Target, a putative ABC transport system ATP-binding protein from Bacillaceae: MLFAIKDLVYKDILEIGEMDIPENKNTCIIGESGGGKSTLLKMFNKMYIPDKGTIHYKGNPIKDMDPVNLRREVVMISQTPLLFGDTIEENLQKGLIFSEKQTASREEMTQALKIVKLDKDLDTDAKELSGGERQRLSLGRVLLMKPEAYLLDEPTSALDEETELEVMKSFIVAAREHGGTVVMVTHSTNVAEQYGDEIIRISKR

Starting design, an 80-residue minibinder: PTKVELFKALVKAKDSEIDAIADRLMVGLTDKEAAEIEEASKEIGSPRANKVYEATFIARVLADFEKQANVLKELVRENQ

Here is the predicted structure of the unmutated complex.
């Protein structure tokens, strides 16, 4: 069990009696816009703290865990991709460097770029990348970190091209092949059916 | 100043002001205060506020406590 939630309450936004998210299965959490899906996702890495109830990560109460150590294992992918450095290589390495992990080999960086279909040299100036290319770079950076859990907030909502959807599919497959578990939130049943091994519905409070 | 006021100042900061504000923002920043900063960022709603919030979050997530301010400074400058 990756996450286990009991009797969770947060403001007037969330109320969850019980929810179990398994390891090694892609879980999609669906529900109406404004129903607290993104808020719930942020509780899994202690960005938000519930008013009541408990969350366990791999059997341990997250309230007792050091937040930095948890967040290095449970990585949220932002919809606002920041640049971490001047070159593609620097961006790929800085996730590892900031989290004090061993840096990636050239082969690992090249494979990450292939997975996210970013056909650029490692020394390319990252400021020249388009918004979509910066998103792909961000996905590659997170893949190299090889976290235990990947938290995706509406990962396909801004994607309208087949290539961008294929990049997301390739990323999710690679994340699972690295032994990670993917948890995503979406308002789209089509997305949930396409990507989810497990589908969990939450209702607006 | 409160952490929310420091965050708002960082959103508006000139390059010369970034270091001092980032140092003060990250010292003793609690999870509750970080959540208040995220709400403040949503209320502002600008791309700049969102970038500064995200940099604050990344610094808190990835770096040991004493290194967080330096990571924040680096990310804010890289994404001006």
């Amino acid at each position: 069990m990756l996450f286990a939630i009991k009797d969770l309450v947060y403001k007037d936004i969330l109320e969850i009696g019980e929810m179990d998210i398994p390891e090694n299965k892609n879980t999609c959490i669906i529900g109406e816009s404004g129903g607290g899906k993104s808020t719930l996702l942020k509780m899994f890495n202690k960005m938000y703290i519930p008013d009541k109830g408990t969350i366990h990560y791999k059997g341990n109460p997250i309230k007792d865990m050091d937040p930095v150590n948890l967040r290095r294992e449970v990585v949220m992918i932002s919809q606002t991709p920041l640049l971490f450095g001047d070159t593609i290589e620097e961006n790929l390495q800085k996730g590892l460097i900031f989290s004090e992990k061993q840096t990636a080999s050239r082969e690992e960086m090249t494979q990450a770029l292939k997975i996210v279909k970013l056909d650029k040299d490692l020394d390319t100036d990252a400021k020249e990348l388009s918004g979509g290319e910066r998103q792909r770079l961000s996905l590659g950076r997170v893949l190299l970190m090889k976290p235990e859990a990947y938290l995706l907030d509406e990962p396909t909502s801004a994607l309208d091209e087949e290539t961008e959807l294929e990049v997301m599919k390739s990323f999710i497959v690679a994340a699972r092949e690295h032994g990670g578990t993917v948890v995503m939130v979406t308002h789209s049943t089509n997305v949930a059916e396409q990507y989810g091994d497990e589908i969990i519905r939450i209702s607006k409070r | 100043p409160t952490k929310v006021e420091l965050f708002k100042a960082l959103v508006k900061a000139k390059d010369s002001e970034i270091d001092a504000i980032a140092d003060r923002l990250m010292v003793g920043l609690t999870d509750k205060e970080a959540a208040e900063i995220e709400e403040a960022s949503k209320e502002i709603g600008s791309p700049r506020a969102n970038k500064v919030y995200e940099a604050t979050f990344i610094a808190r997530v990835l770096a040991d406590f004493e290194k967080q301010a330096n990571v924040l400074k680096e990310l804010v400058r890289e994404n001006q």

The site combines exposed hydrophobic side chains with charged neighbours. Helix 3 of the binder lies against target K42, Y48 and I49. Helix 4 spans target M47, L82 and F84 and reaches the basic pair R71 and R72, while helix 5 covers target L83, F84 and F98 and forms salt bridges with K94 and E100. Nothing here is measured in the laboratory: all structures and effects on binding are computed.

## Design 1: R60D

R60D is predicted to bind far worse than the start, which remains the working design. Binder R60, in helix 4, lies close to the like-charged target R71, so an acidic residue might seem the better partner. Yet the variant cannot be placed reliably on the target, a result that this charge pairing does not explain.

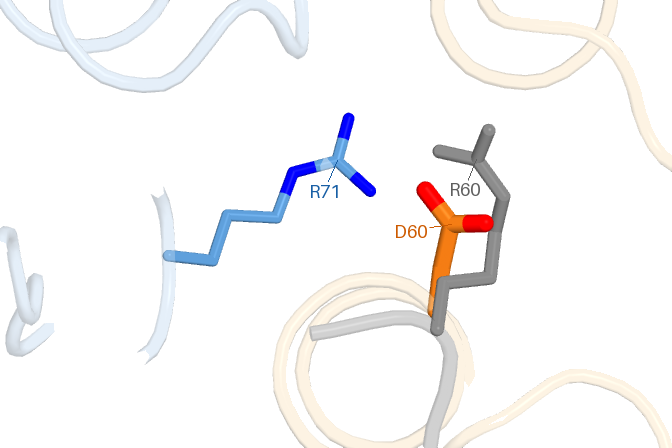
R60D beside target R71, with the old side chain in gray, the new one in orange and the target in blue. These views use one predicted model apiece and draw its polar contacts as dashes; only those that persist from model to model count as bonds in the text.

## Design 2: A63Q+Q68V

A63Q+Q68V is expected to hurt greatly and is dropped. Binder A63, in the loop after helix 4, only grazes target V68, R72 and F98, and binder Q68, in helix 5, is marginally in contact with target V68. The variant has no dependable binding mode, and the two effects cannot be separated.

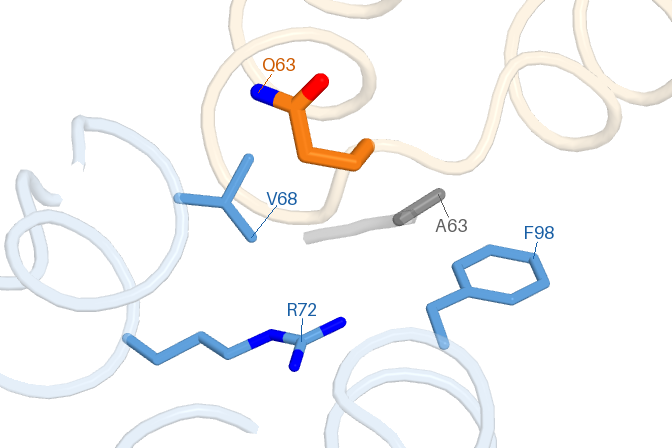
A63Q with target V68, R72 and F98, the variant superimposed on the earlier design's pose.

## Design 3: K51Y+R60A

K51Y+R60A is far inferior by the score and is set aside. In helix 4 of the working design, K51 rests against target L82 and R60 neighbours target R71; the placement of the variant is uncertain. Both designs lacking R60 fare badly, suggesting that the arginine is useful, although the tyrosine may also contribute here.

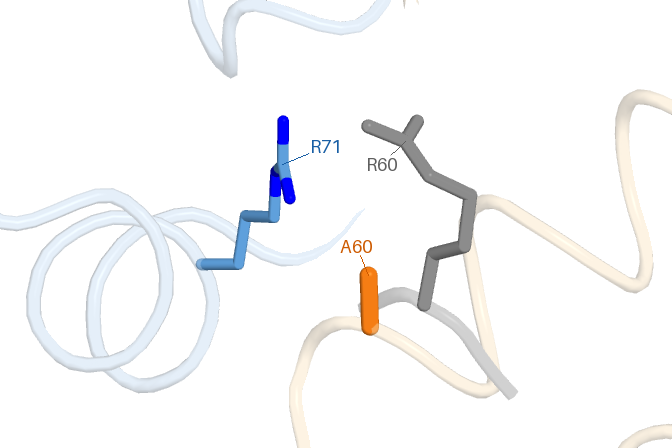
R60A beside target R71.

## Design 4: K51M

K51M is predicted to bind better and becomes the working design. Methionine lies against target L82 as lysine does, and an uncharged, flexible chain plausibly suits that leucine better. The gain comes despite the loss of packing by binder E38 against target K42 and Y48, and by binder V61 against target R71.

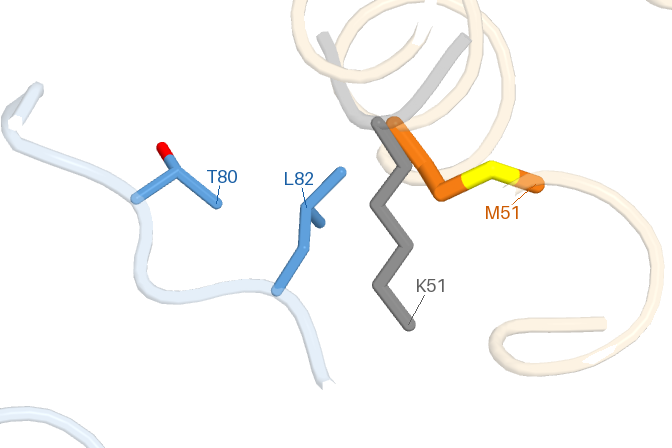
K51M with target T80 and L82.

## Design 5: F57I+V71L

F57I+V71L is expected to be a weaker binder and is not kept. In helix 4, binder F57 spans target K42, M47 and M76, whereas isoleucine reaches only M47. In helix 5, binder L71 retains the valine's contact with target F98, but binder K67 and E74 no longer pack against target E100 and F98, respectively. Loss of the broad aromatic ring is a plausible cause, though it is not tested alone.

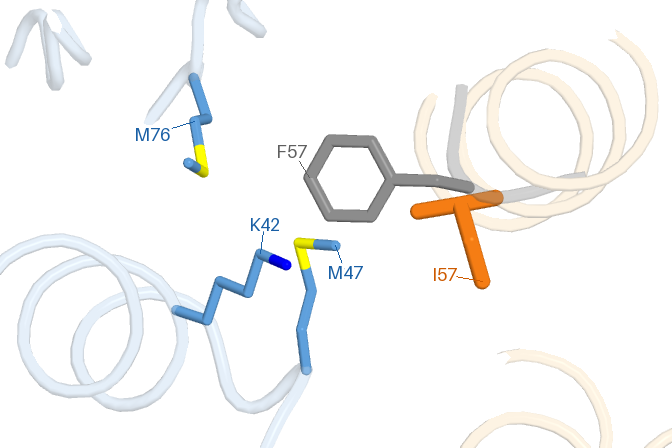
F57I with target K42, M47 and M76.

## Design 6: A55V

A55V is predicted to be harmful, so the alanine stays. Binder A55, in helix 4, only brushes target L82, while valine sits fully against it. The added hydrophobic contact does not itself explain the decline; a larger side chain may interfere with the seating of the helix.

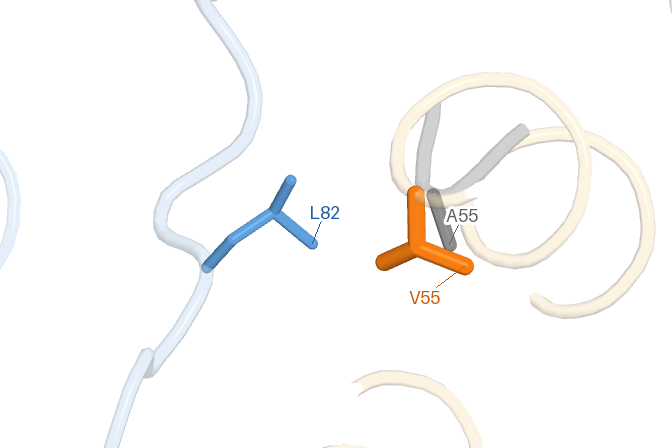
A55V beside target L82.

## Design 7: D31H+A63I

D31H+A63I is predicted to bind much worse and is discarded. Binder D31, in helix 3, contacts target I49 and forms a salt bridge with target R71, while binder A63 sits at the fringe of target V68, R72 and F98. Both replacements add bulk, but without a trustworthy model of the complex neither can be singled out.

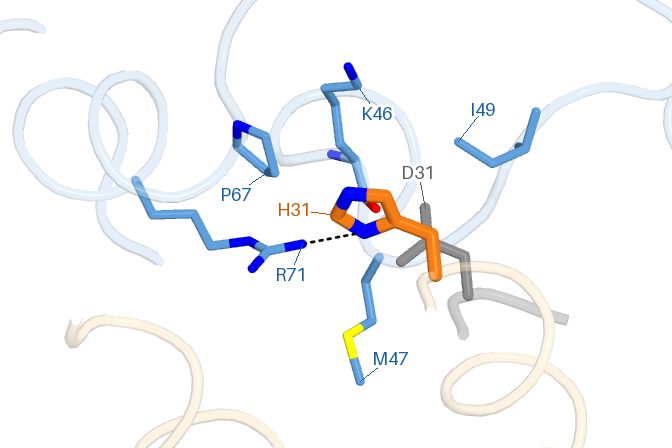
D31H with target K46, M47, I49, P67 and R71.

## Design 8: D31A

D31A is expected to help and joins K51M in the working design. Alanine gives up the salt bridge to target R71 and only skims the target loop from K46 to I49, so the contacts do not account for the gain. Its high helix propensity, or the removal of a charge beside I49, may be responsible. The salt bridge appears dispensable.

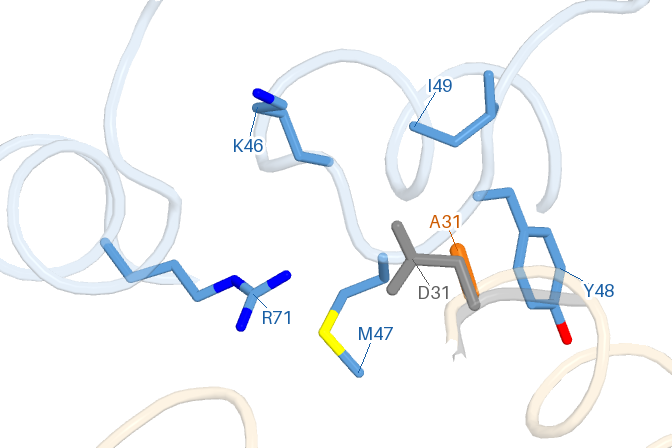
D31A with target K46, M47, Y48, I49 and R71.

## Design 9: F65I

By the score, F65I is inferior, and the working design is unchanged. At this position in helix 5, both phenylalanine and isoleucine lie against target V68. The contacts offer no distinction, although a flat ring may cover that surface better than a branched chain.

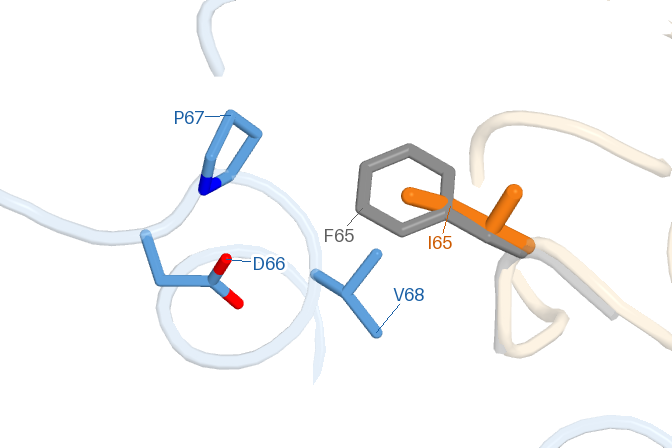
F65I with target D66, P67 and V68.

## Design 10: A55L

A55L is predicted to be very harmful and is rejected. Where alanine lightly meets target L82, leucine leaves the binder without a reliable position on the target. Together with A55V, this gives a penalty that grows with side-chain size, suggesting little spare room at binder position 55.

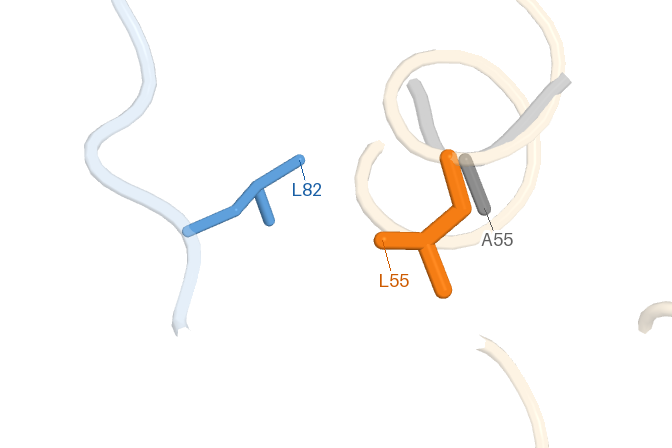
A55L beside target L82.

## Design 11: V61Q+D64P

V61Q+D64P is expected to be a much stronger binder, and both substitutions enter the working design. In helix 4, binder V61 rests against target M47. Glutamine keeps that contact, extends to target V75 and M76, and hydrogen-bonds to N45 and the M76 backbone. In the following loop, binder D64 pairs with target R72 but lies near the like-charged E100; proline gives up the salt bridge and packs against E100.

Elsewhere, binder R60 gains a hydrogen bond to the target M47 backbone, and binder E78 a salt bridge to target K127. The longer amide may satisfy polar groups that valine cannot, while proline may stiffen the loop and relieve repulsion. Their separate contributions are unknown.

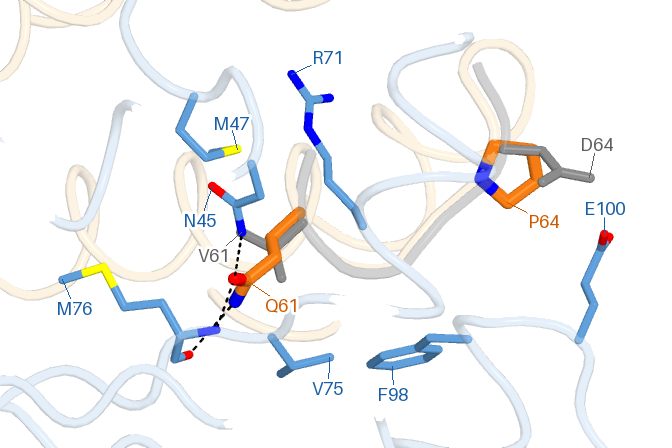
V61Q+D64P with target N45, M47, R71, V75, M76, F98 and E100.

## Design 12: A63E

A63E is expected to hurt severely and is not adopted. Alanine scarcely reaches target V68 and F98, whereas glutamate lies against F98 and brings its charge close to target E100. Repulsion may contribute, but the designs carrying neutral glutamine or isoleucine here also fare badly. A need for a small residue would fit all three, although only A63E isolates the position.

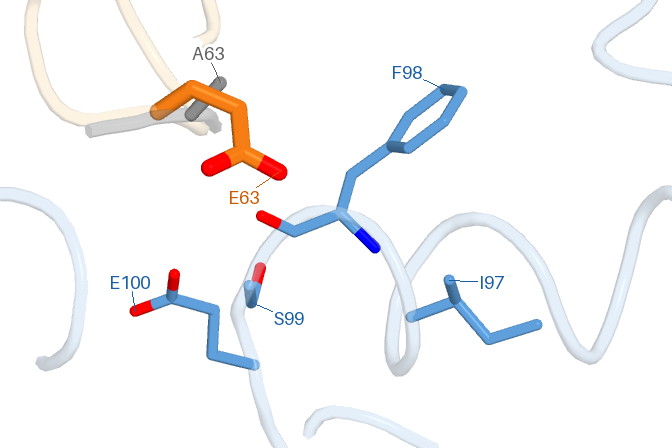
A63E with target I97, F98, S99 and E100.

## Design 13: E54T+L62S

E54T+L62S is predicted to bind about as well as the working design, which is retained. In helix 4, binder T54 keeps the glutamate's contacts with target T80 and L82 but loses its hydrogen bond to target S78. Binder L62 touches target F84, F98 and M145; serine keeps only F98 and adds a main-chain hydrogen bond with the target S99 backbone. Binder E38 and Y53 also gain contacts with target Y48, so gains may offset losses.

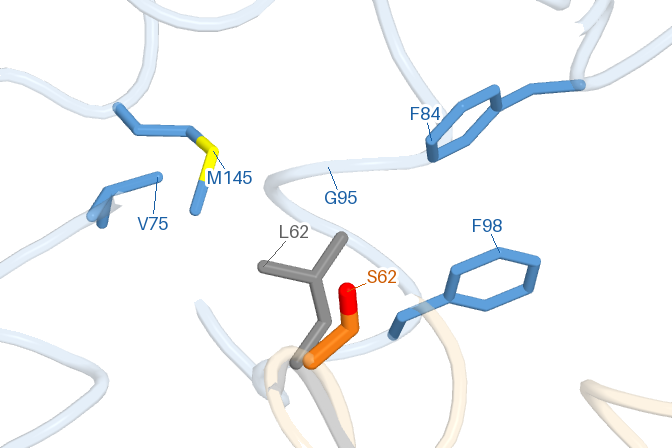
L62S with target V75, F84, G95, F98 and M145.

## Design 14: E78D

E78D is predicted to be harmless but no improvement, and is not carried forward. Binder E78, in helix 5, lies against target L83 and G85 and pairs with K127. The shorter aspartate trades these contacts for a hydrogen bond to the target G85 backbone, apparently an even exchange. Both acids remain close to the like-charged target D86.

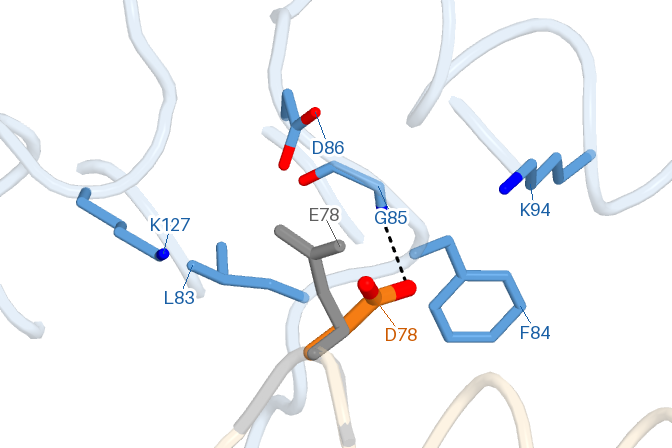
E78D with target L83, F84, G85, D86, K94 and K127.

## Design 15: E54L+E74R

With E54L+E74R the design is predicted to bind worse, and neither substitution is kept. Binder L54 still meets target T80 and L82 but cannot hydrogen-bond to S78. In helix 5, binder R74 replaces a salt bridge to target K94 with a like-charge approach and loses contact with target F98. The bridge from binder E78 to target K127 also disappears. Since design 13 tolerates loss of the S78 bond, the charge reversal is the likelier cause, though it is not isolated.

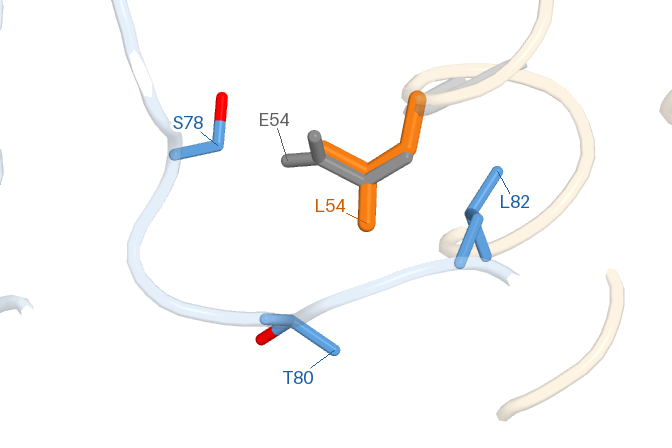
E54L with target S78, T80 and L82.

## Design 16: A35L+L62K

A35L+L62K is expected to be a far weaker binder and is dropped. Binder A35, in helix 3, sits against target Y48, and binder L62 among target F84, F98 and M145. The variant docks differently, with neither new residue in persistent contact. Crowding at Y48, a charge in the hydrophobic patch, or both could displace it.

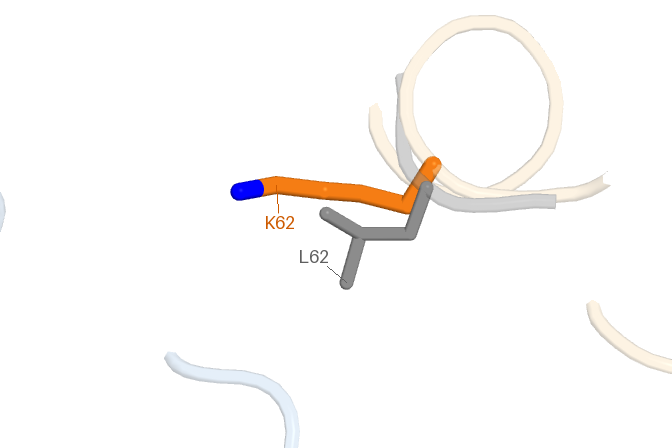
L62K with the old binder superimposed on the new pose, where no target residue is near enough to draw.

## Design 17: E78I

E78I is roughly equivalent by the score, so the glutamate stays. Isoleucine lies against target L83, G85 and D86, losing both the attraction to target K127 and the repulsion from D86. Binder E38 and Y53 again gain contacts with target Y48. As with E78D, the K127 salt bridge appears optional.

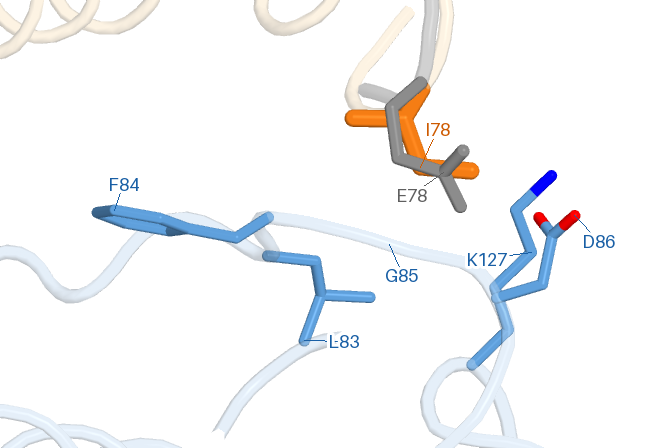
E78I with target L83, F84, G85, D86 and K127.

## Design 18: E39Q

E39Q is expected neither to help nor to hurt and is not retained. Neither side chain at this helix 3 position makes a lasting contact with the target, consistent with the charge mattering little.

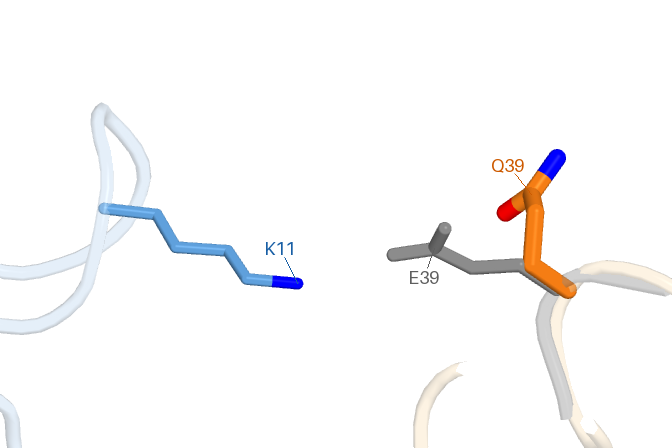
E39Q with target K11.

## The final design and what the target favors

The best design overall is design 11, which carries D31A+K51M+V61Q+D64P. It is predicted to bind far better than the start, and its interface is modelled with confidence.

Final sequence: PTKVELFKALVKAKDSEIDAIADRLMVGLTAKEAAEIEEASKEIGSPRANMVYEATFIARQLAPFEKQANVLKELVRENQ

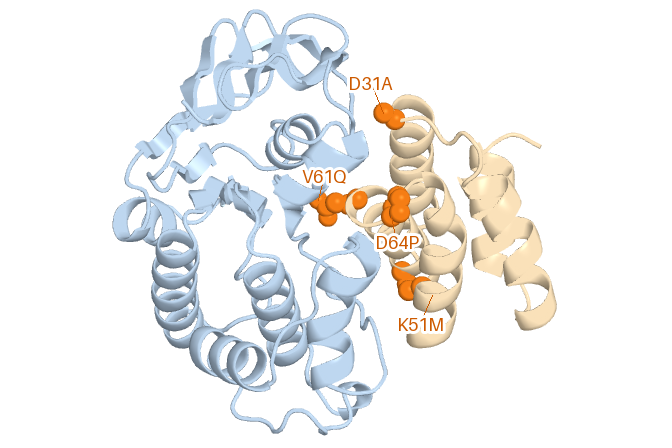
The final complex, with the target in pale blue, the binder in pale orange and the side chains that differ from the start as orange spheres.

The predictions favor an interface centred on binder helix 4, with hydrophobic M51, I58 and L62 along the target surface formed by L82, F84, F98 and M145, and aromatic F57 across target K42, M47 and M76. Polar residues complement this packing: binder R60 bonds to the target M47 backbone, and binder Q61 to target N45 and the M76 backbone. Glutamine at 61 and proline at 64 are supported as a pair.

On the flanks, the predictions favor alanine at binder position 31, beside target Y48 and I49, and phenylalanine at 65, against target P67 and V68. The best design also keeps binder V71 and L75 on target F98 and F84, and pairs binder E38, K67 and E74 with the opposite charges of target K42, E100 and K94, although none of these is varied alone. Binder positions 39 and 78 accept the substitutions tried, and threonine at 54 with serine at 62 is tolerated.

The predictions disfavor enlarging binder A55 or A63, replacing R60, and exchanging F65 for isoleucine. On the weaker evidence of paired substitutions, they also argue against losing the ring at binder position 57, adding bulk at 35, or placing a positive charge at 62 or 74.